Q: The target is the RNA polymerase-binding protein DksA from Pseudomonas: MNVEQLLAQSADQYMCEDQLEFFRQKLAEKAAMLRERIEKNQALCKIERQPDEADSASAEEDRSTATRLIEMDLQTLKQIDAAFKAIDAGDYGFCADTGEPITLQRLLVIPESLLSVEAMQAREARGRHQRAA

The starting minibinder is: SRLQREFVRALQTAPSAAEVLESYRRYREASAGDDDEAAQRGLDIKIVENAIRKGKREGAPESRIRIMESVLRVLQ

Computed backbone of the complex, before any changes:
């Protein structure tokens, strides 16, 4: 099943077995890409300790940046694992915060998402409630 | 849609099946005439089934589960 066929299905086919298999494949492909990217970034982080203070400061900034990139990808892998568990439990495609269906358009871009756009926006609004304008 | 979100929220929070169904009627009335009604009802059933399954797994009060099961019965 391709993207056009997926989007043409009727509303009562939401997260039918064909759709779930489509997203299983998307999730598996993304996980494989992320694991490869993490491995490459970890190899780049193998830097011997440097004796020069100026070089040490620059090397520490580079390692900090590479570490953040790896952490981001590891976080995405955790979300992918949670998405696989949601598929197995029958919960995939329903927002974890609200229970509303997540749009197929969103899942086509971010298949590991467990939240609707509205739920993401609500979380952001709660984080902003104490900020001065 | 906004009214769909209100219906789904009512499944979790409304004190009675009657209040959930009132929210559902508003949601469906706003959506009437544009799509296959039977297909949309099928999606709505899946929404309620997901809420029941999640509630049972998370230990929701039996009264909450019975409200949602009453709503499911009406939709079916």

A: Every structure and outcome here reflects how a prediction model sees the interface, and none is a laboratory measurement.

Q: Can you tell me whether Q4->F with N50->R in the binder improves or worsens binding?

A: Neither; the pair looks neutral in the prediction. On helix 1, Q4 rests against target P101, whereas F4 lies against target E100. On helix 3, R50 keeps the asparagine's contact with target F94 and adds a salt bridge to target D91. Binder L43 and I47 gain packing, but binder R5 loses its contacts with target E100 and E118, so gains and losses may cancel. The starting design remains the parent sequence.

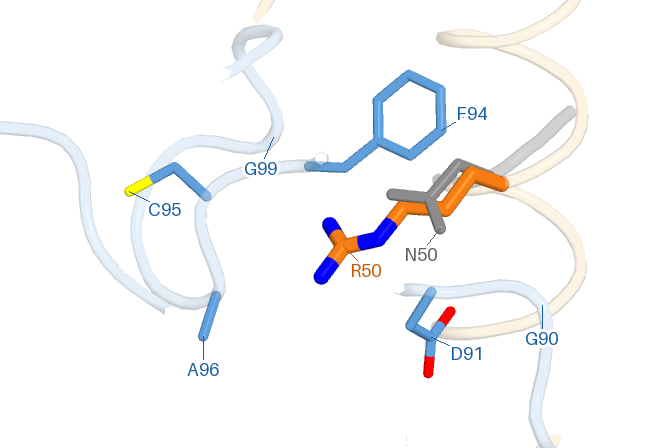
N50->R is shown near target D91 and F94, with the old side chain gray, the new one orange and target residues blue. Dashes in these pictures mark polar contacts in a single prediction; the text follows the consensus of the predictions, so the two can differ.

Q: Is binding worse or better with R57->N?

A: Worse, as predicted. R57, on helix 3, forms a salt bridge with target D91, while asparagine makes no lasting contact. A shorter, uncharged side chain probably cannot replace that pairing with the carboxylate. The parent sequence keeps R57.

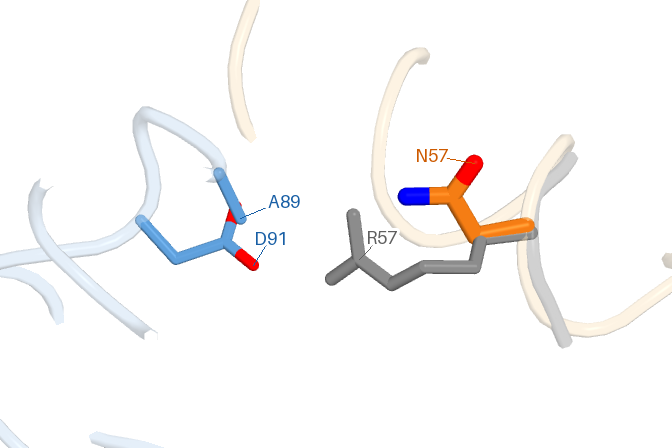
R57->N is shown with target A89 and D91.

Q: Is N50->L together with R53->M bad news for binding?

A: Yes, the prediction is very bad news. In the parent sequence, N50 lies against target F94, and R53 hydrogen-bonds to the backbone of target G90 and pairs with target D91. The mutant cannot be placed reliably and is dropped. Methionine can make neither of those polar bonds, a plausible cause, though the two mutations are not separated.

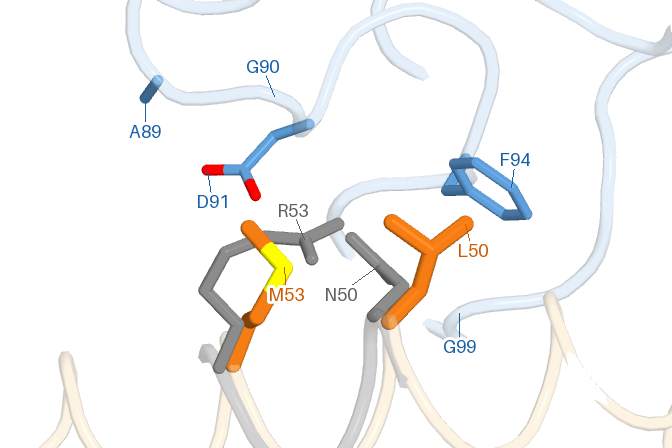
N50->L and R53->M are overlaid on the parent's pose beside target G90, D91 and F94.

Q: Before I put L43->R on the order sheet, does it hurt binding?

A: Yes, predicted binding suffers badly. L43, on helix 3, nestles against target A11 and Y14, and with arginine no dependable binding arrangement emerges. A methyl group and an aromatic ring likely suit leucine much better than a long, charged side chain. Leucine stays.

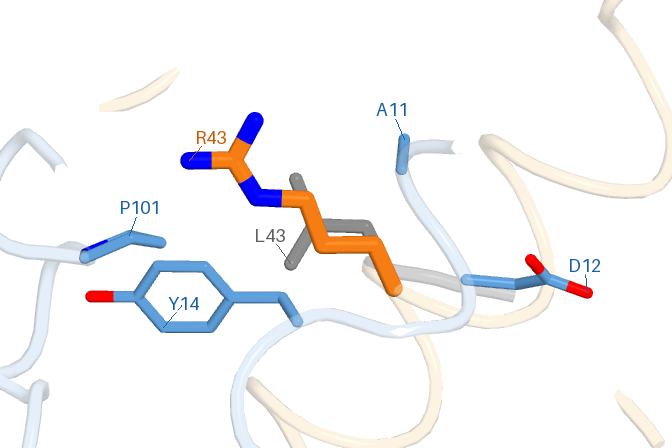
L43->R is shown among target A11, D12, Y14 and P101.

Q: Does K46->Y improve or worsen binding?

A: It worsens predicted binding greatly. Binder K46 donates hydrogen bonds to the backbone of target D12 and Y14, a job suited to an ammonium group on a flexible chain. A rigid tyrosine ring probably cannot reproduce that geometry, although the mutant's placement is too uncertain to show what it does instead. Lysine is retained.

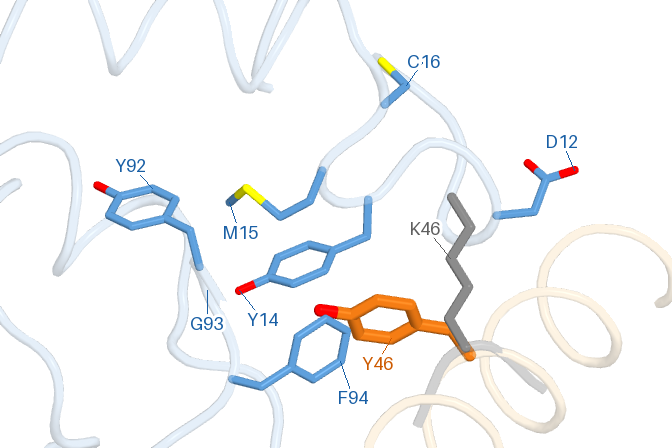
K46->Y is superimposed on the parent's pose near target D12, Y14, C16 and F94.

Q: Is binding worse or better with V8->I and R53->K?

A: Worse, according to the model. On helix 1, I8 covers target G99 and E100 just as valine does. K53 keeps the arginine's bonds to target G90 and D91 and adds a hydrogen bond to the backbone of target A89. These contacts do not explain the decline, and neither mutation can be blamed alone. The parent sequence is unchanged.

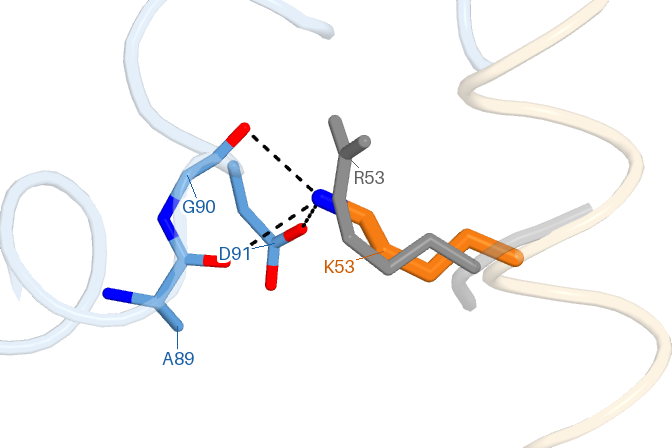
R53->K is shown beside target A89, G90 and D91.

Q: Would G42->L be bad news for binding?

A: Yes, binding is expected to be far worse. G42, on helix 3, only grazes target D12, and the leucine mutant has no well-defined position on the target. The helix may pass too close here to leave room for a bulky side chain, so even a residue with little contact can matter. Glycine stays.

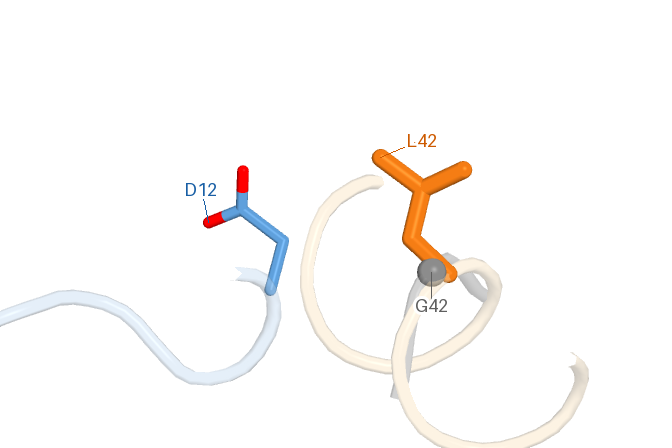
G42->L is shown next to target D12.

Q: Before I order K46->R with R57->P, does that pair hurt binding?

A: Yes, modelled binding suffers severely, and the pair is set aside. It replaces both the lysine that bonds to the backbone of target D12 and Y14 and the arginine that pairs with target D91. The new contacts cannot be read with confidence. Proline removes a charge and may distort helix 3, while the broader head of R46 may fit poorly; either could contribute.

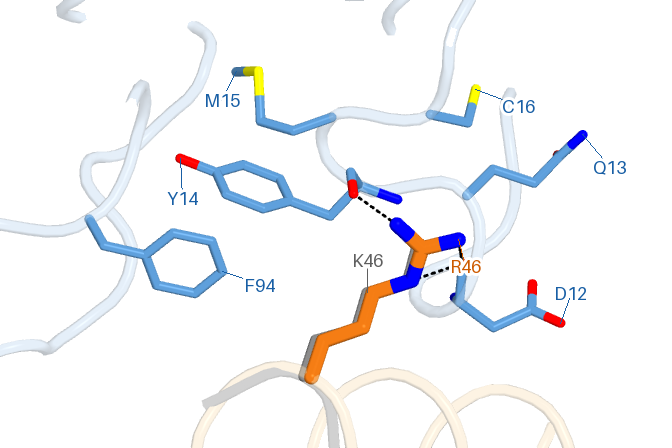
K46->R is shown with target D12, Y14, C16 and F94.

Q: Can you tell me whether Q40->F plus L43->I improves or worsens binding?

A: It worsens it sharply in the prediction. Binder Q40 just brushes target A11, while L43 sits against target A11 and Y14. The mutant settles into no reliable orientation and is discarded. Isoleucine branches nearer the backbone and may not fill the leucine's place, or phenylalanine may crowd target A11. The pair cannot distinguish these explanations.

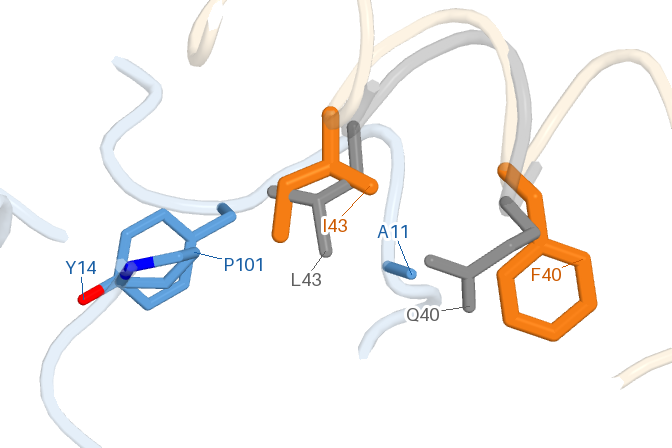
Q40->F and L43->I are shown near target A11, Y14 and P101.

Q: Is binding worse or better with V8->S?

A: Worse, as computed, and the mutant's placement is uncertain. Binder V8 lies over target G99 and E100, where the glycine leaves the backbone accessible. Small, polar serine probably covers that surface less well than a branched hydrocarbon. The parent sequence keeps valine.

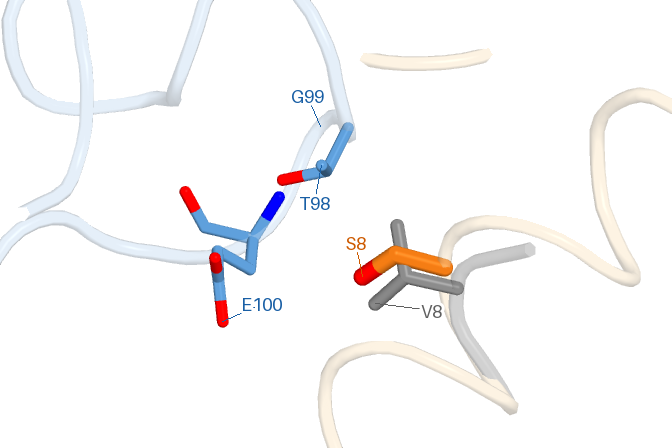
V8->S is shown beside target T98, G99 and E100.

Q: Is R57->W bad news for binding?

A: Yes, the predicted loss is large, and no trustworthy complex emerges. Like asparagine, tryptophan cannot form the arginine's salt bridge to target D91. Its bulk may explain why it fares worse still. Arginine remains.

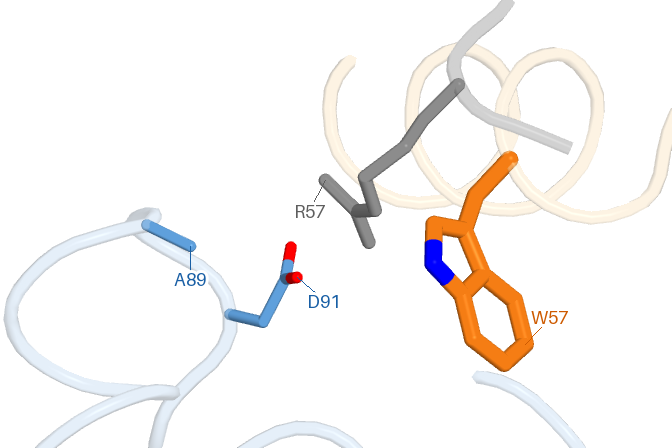
R57->W is shown with target A89 and D91.

Q: Before Q12->R goes on the order sheet, does it hurt binding?

A: No, it is actually predicted to help. Binder Q12, on helix 1, has no consistent partner, whereas R12 hydrogen-bonds to the backbone of target T98. The longer side chain seems to bring a donor within reach, and its positive charge may suit this acidic loop. This mutant becomes the parent sequence.

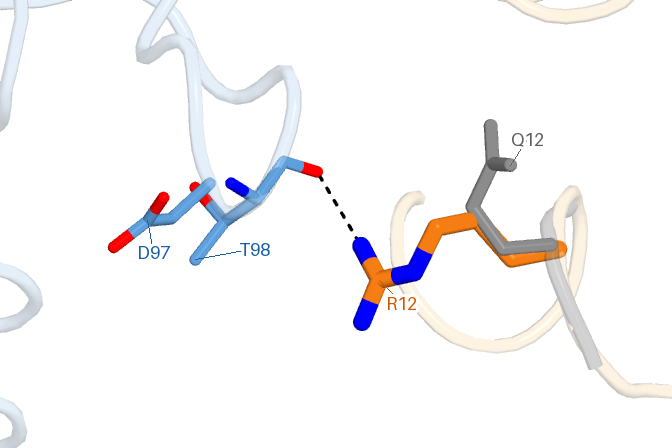
Q12->R is shown near target D97 and T98.

Q: Does V8->I with A39->G improve or worsen binding?

A: It improves predicted binding. I8 keeps the valine's contacts with target G99 and E100. On helix 3, G39 gives up the alanine's packing against target D12 but preserves the hydrogen bond between their backbones. Nearby, binder loop residue D36 gains hydrogen bonds to target S10 and the backbone of target A11. Removing a methyl group may let that loop approach, but neither mutation is tested alone, and V8->I also appears in an earlier losing pair. Both join the parent sequence.

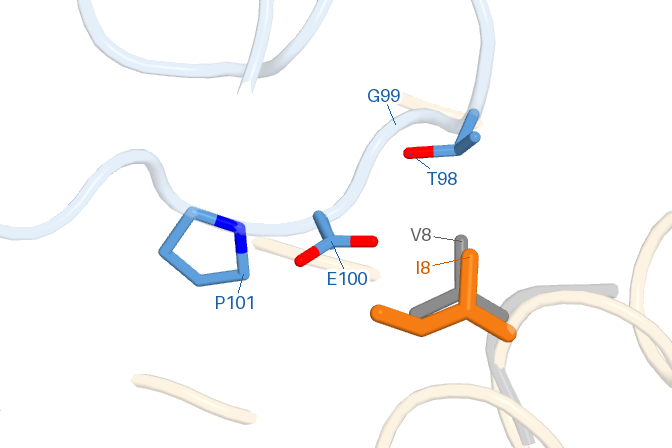
V8->I is shown with target T98, G99, E100 and P101.

Q: Is binding worse or better with S23->A and D36->P?

A: Worse, in the model. Binder position 23, on helix 2, makes no regular contact as either residue. D36 touches target S10 and hydrogen-bonds to it and to the backbone of target A11, and proline loses all of this. The missing carboxylate is the likelier cause, though an effect of S23->A cannot be excluded. Neither is kept.

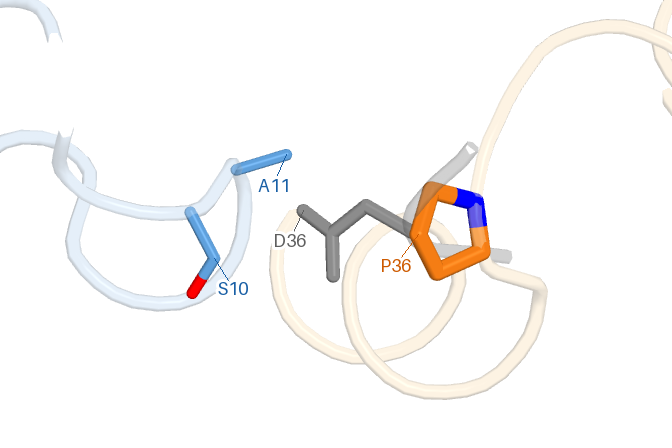
D36->P is shown beside target S10 and A11.

Q: Is the reversal R12->Q bad news for binding?

A: No, the prediction is neither good nor bad. Glutamine loses the hydrogen bond to the backbone of target T98 and finds no replacement, so the contacts do not explain the tie. The arginine's earlier benefit may matter less now that binder I8 and G39 are present. The parent sequence retains R12.

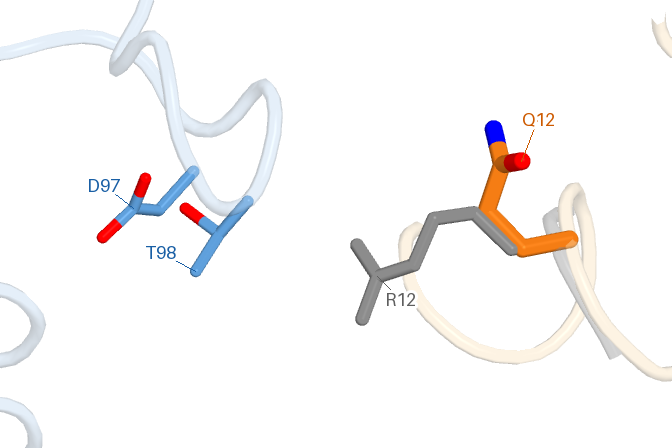
R12->Q is shown near target D97 and T98.

Q: Before I order Q4->M with A51->Q, do they hurt binding?

A: No, they are expected to help. Binder Q4 by now only skims target P101, whereas M4 packs against target E100. On helix 3, Q51 lightly touches target G99, where alanine has no stable contact. The backbone of binder S1 gains a hydrogen bond to target E100, and binder R5 a salt bridge to it. Binder R12 shifts its hydrogen bond from the backbone of target T98 to that of D97, while binder R53 loses its salt bridge to target D91. Fuller engagement of target E100 may outweigh that loss, though neither mutation earns the credit alone. Both enter the parent sequence.

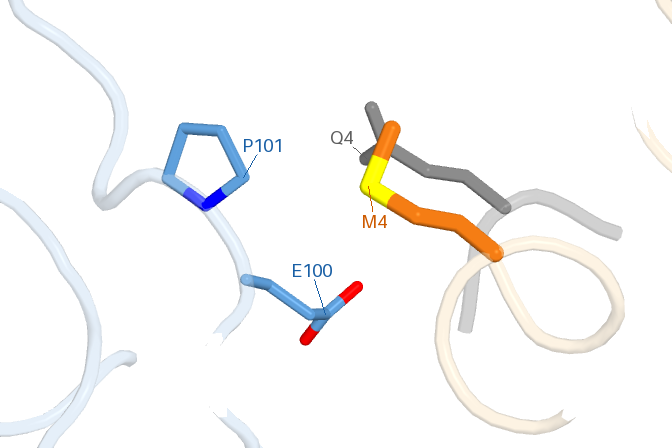
Q4->M is shown beside target E100 and P101.

Q: Can you tell me whether R57->L improves or worsens binding?

A: It worsens computed binding. Leucine loses the salt bridge to target D91 and holds no other contact. Binder R53 regains its own bridge to that aspartate and bonds to the backbone of target A89, but binder I47 comes away from target F94. That rearrangement apparently does not make up for the missing arginine, so R57 stays.

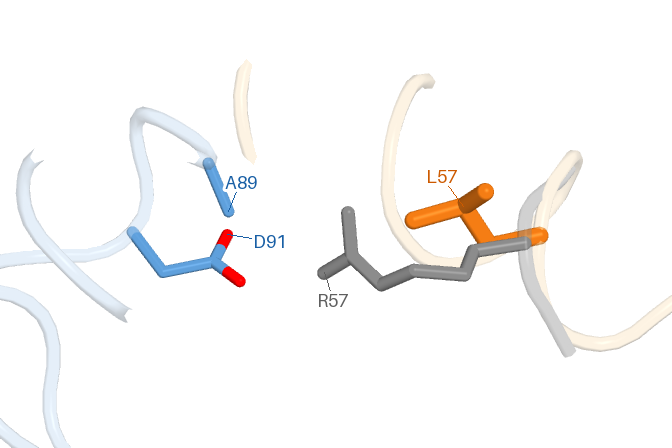
R57->L is shown with target A89 and D91.

Q: Which design is best overall?

A: The one carrying Q4->M, V8->I, Q12->R, A39->G and A51->Q. It is predicted to bind far better than the starting design, with a confidently modelled interface.

Its sequence is: SRLMREFIRALRTAPSAAEVLESYRRYREASAGDDDEAGQRGLDIKIVENQIRKGKREGAPESRIRIMESVLRVLQ

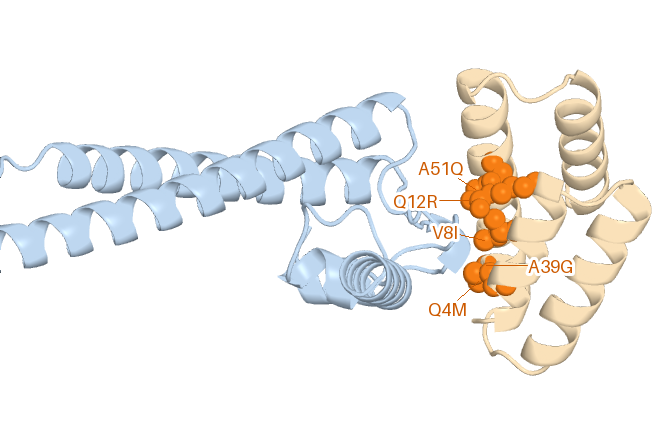
The whole final complex is shown with the target pale blue, the binder pale orange and side chains that differ from the start as orange spheres.

Q: What does this target want from a binder?

A: The predictions favor two helices lying against a surface made mostly of loops. Binder helix 3 needs leucine at 43 against target A11, Y14 and P101, lysine at 46 for the backbone of target D12 and Y14, and arginine at 57 for target D91. Binder I47 and N50 cover target F94, and binder R53 bonds to the backbone of target G90, though their individual importance is less certain. Glycine suits binder position 42 and possibly 39, both near target D12, with aspartate at 36 reaching target S10 and A11.

On helix 1, the predictions favor a branched hydrophobic residue at 8 over target G99 and E100. The best design also surrounds target E100 with binder S1, M4 and R5, while arginine at 12 helps in one background and seems dispensable in another. They disfavor a small polar residue at 8, bulk at 42, arginine at 43, tyrosine at 46 and uncharged replacements at 57.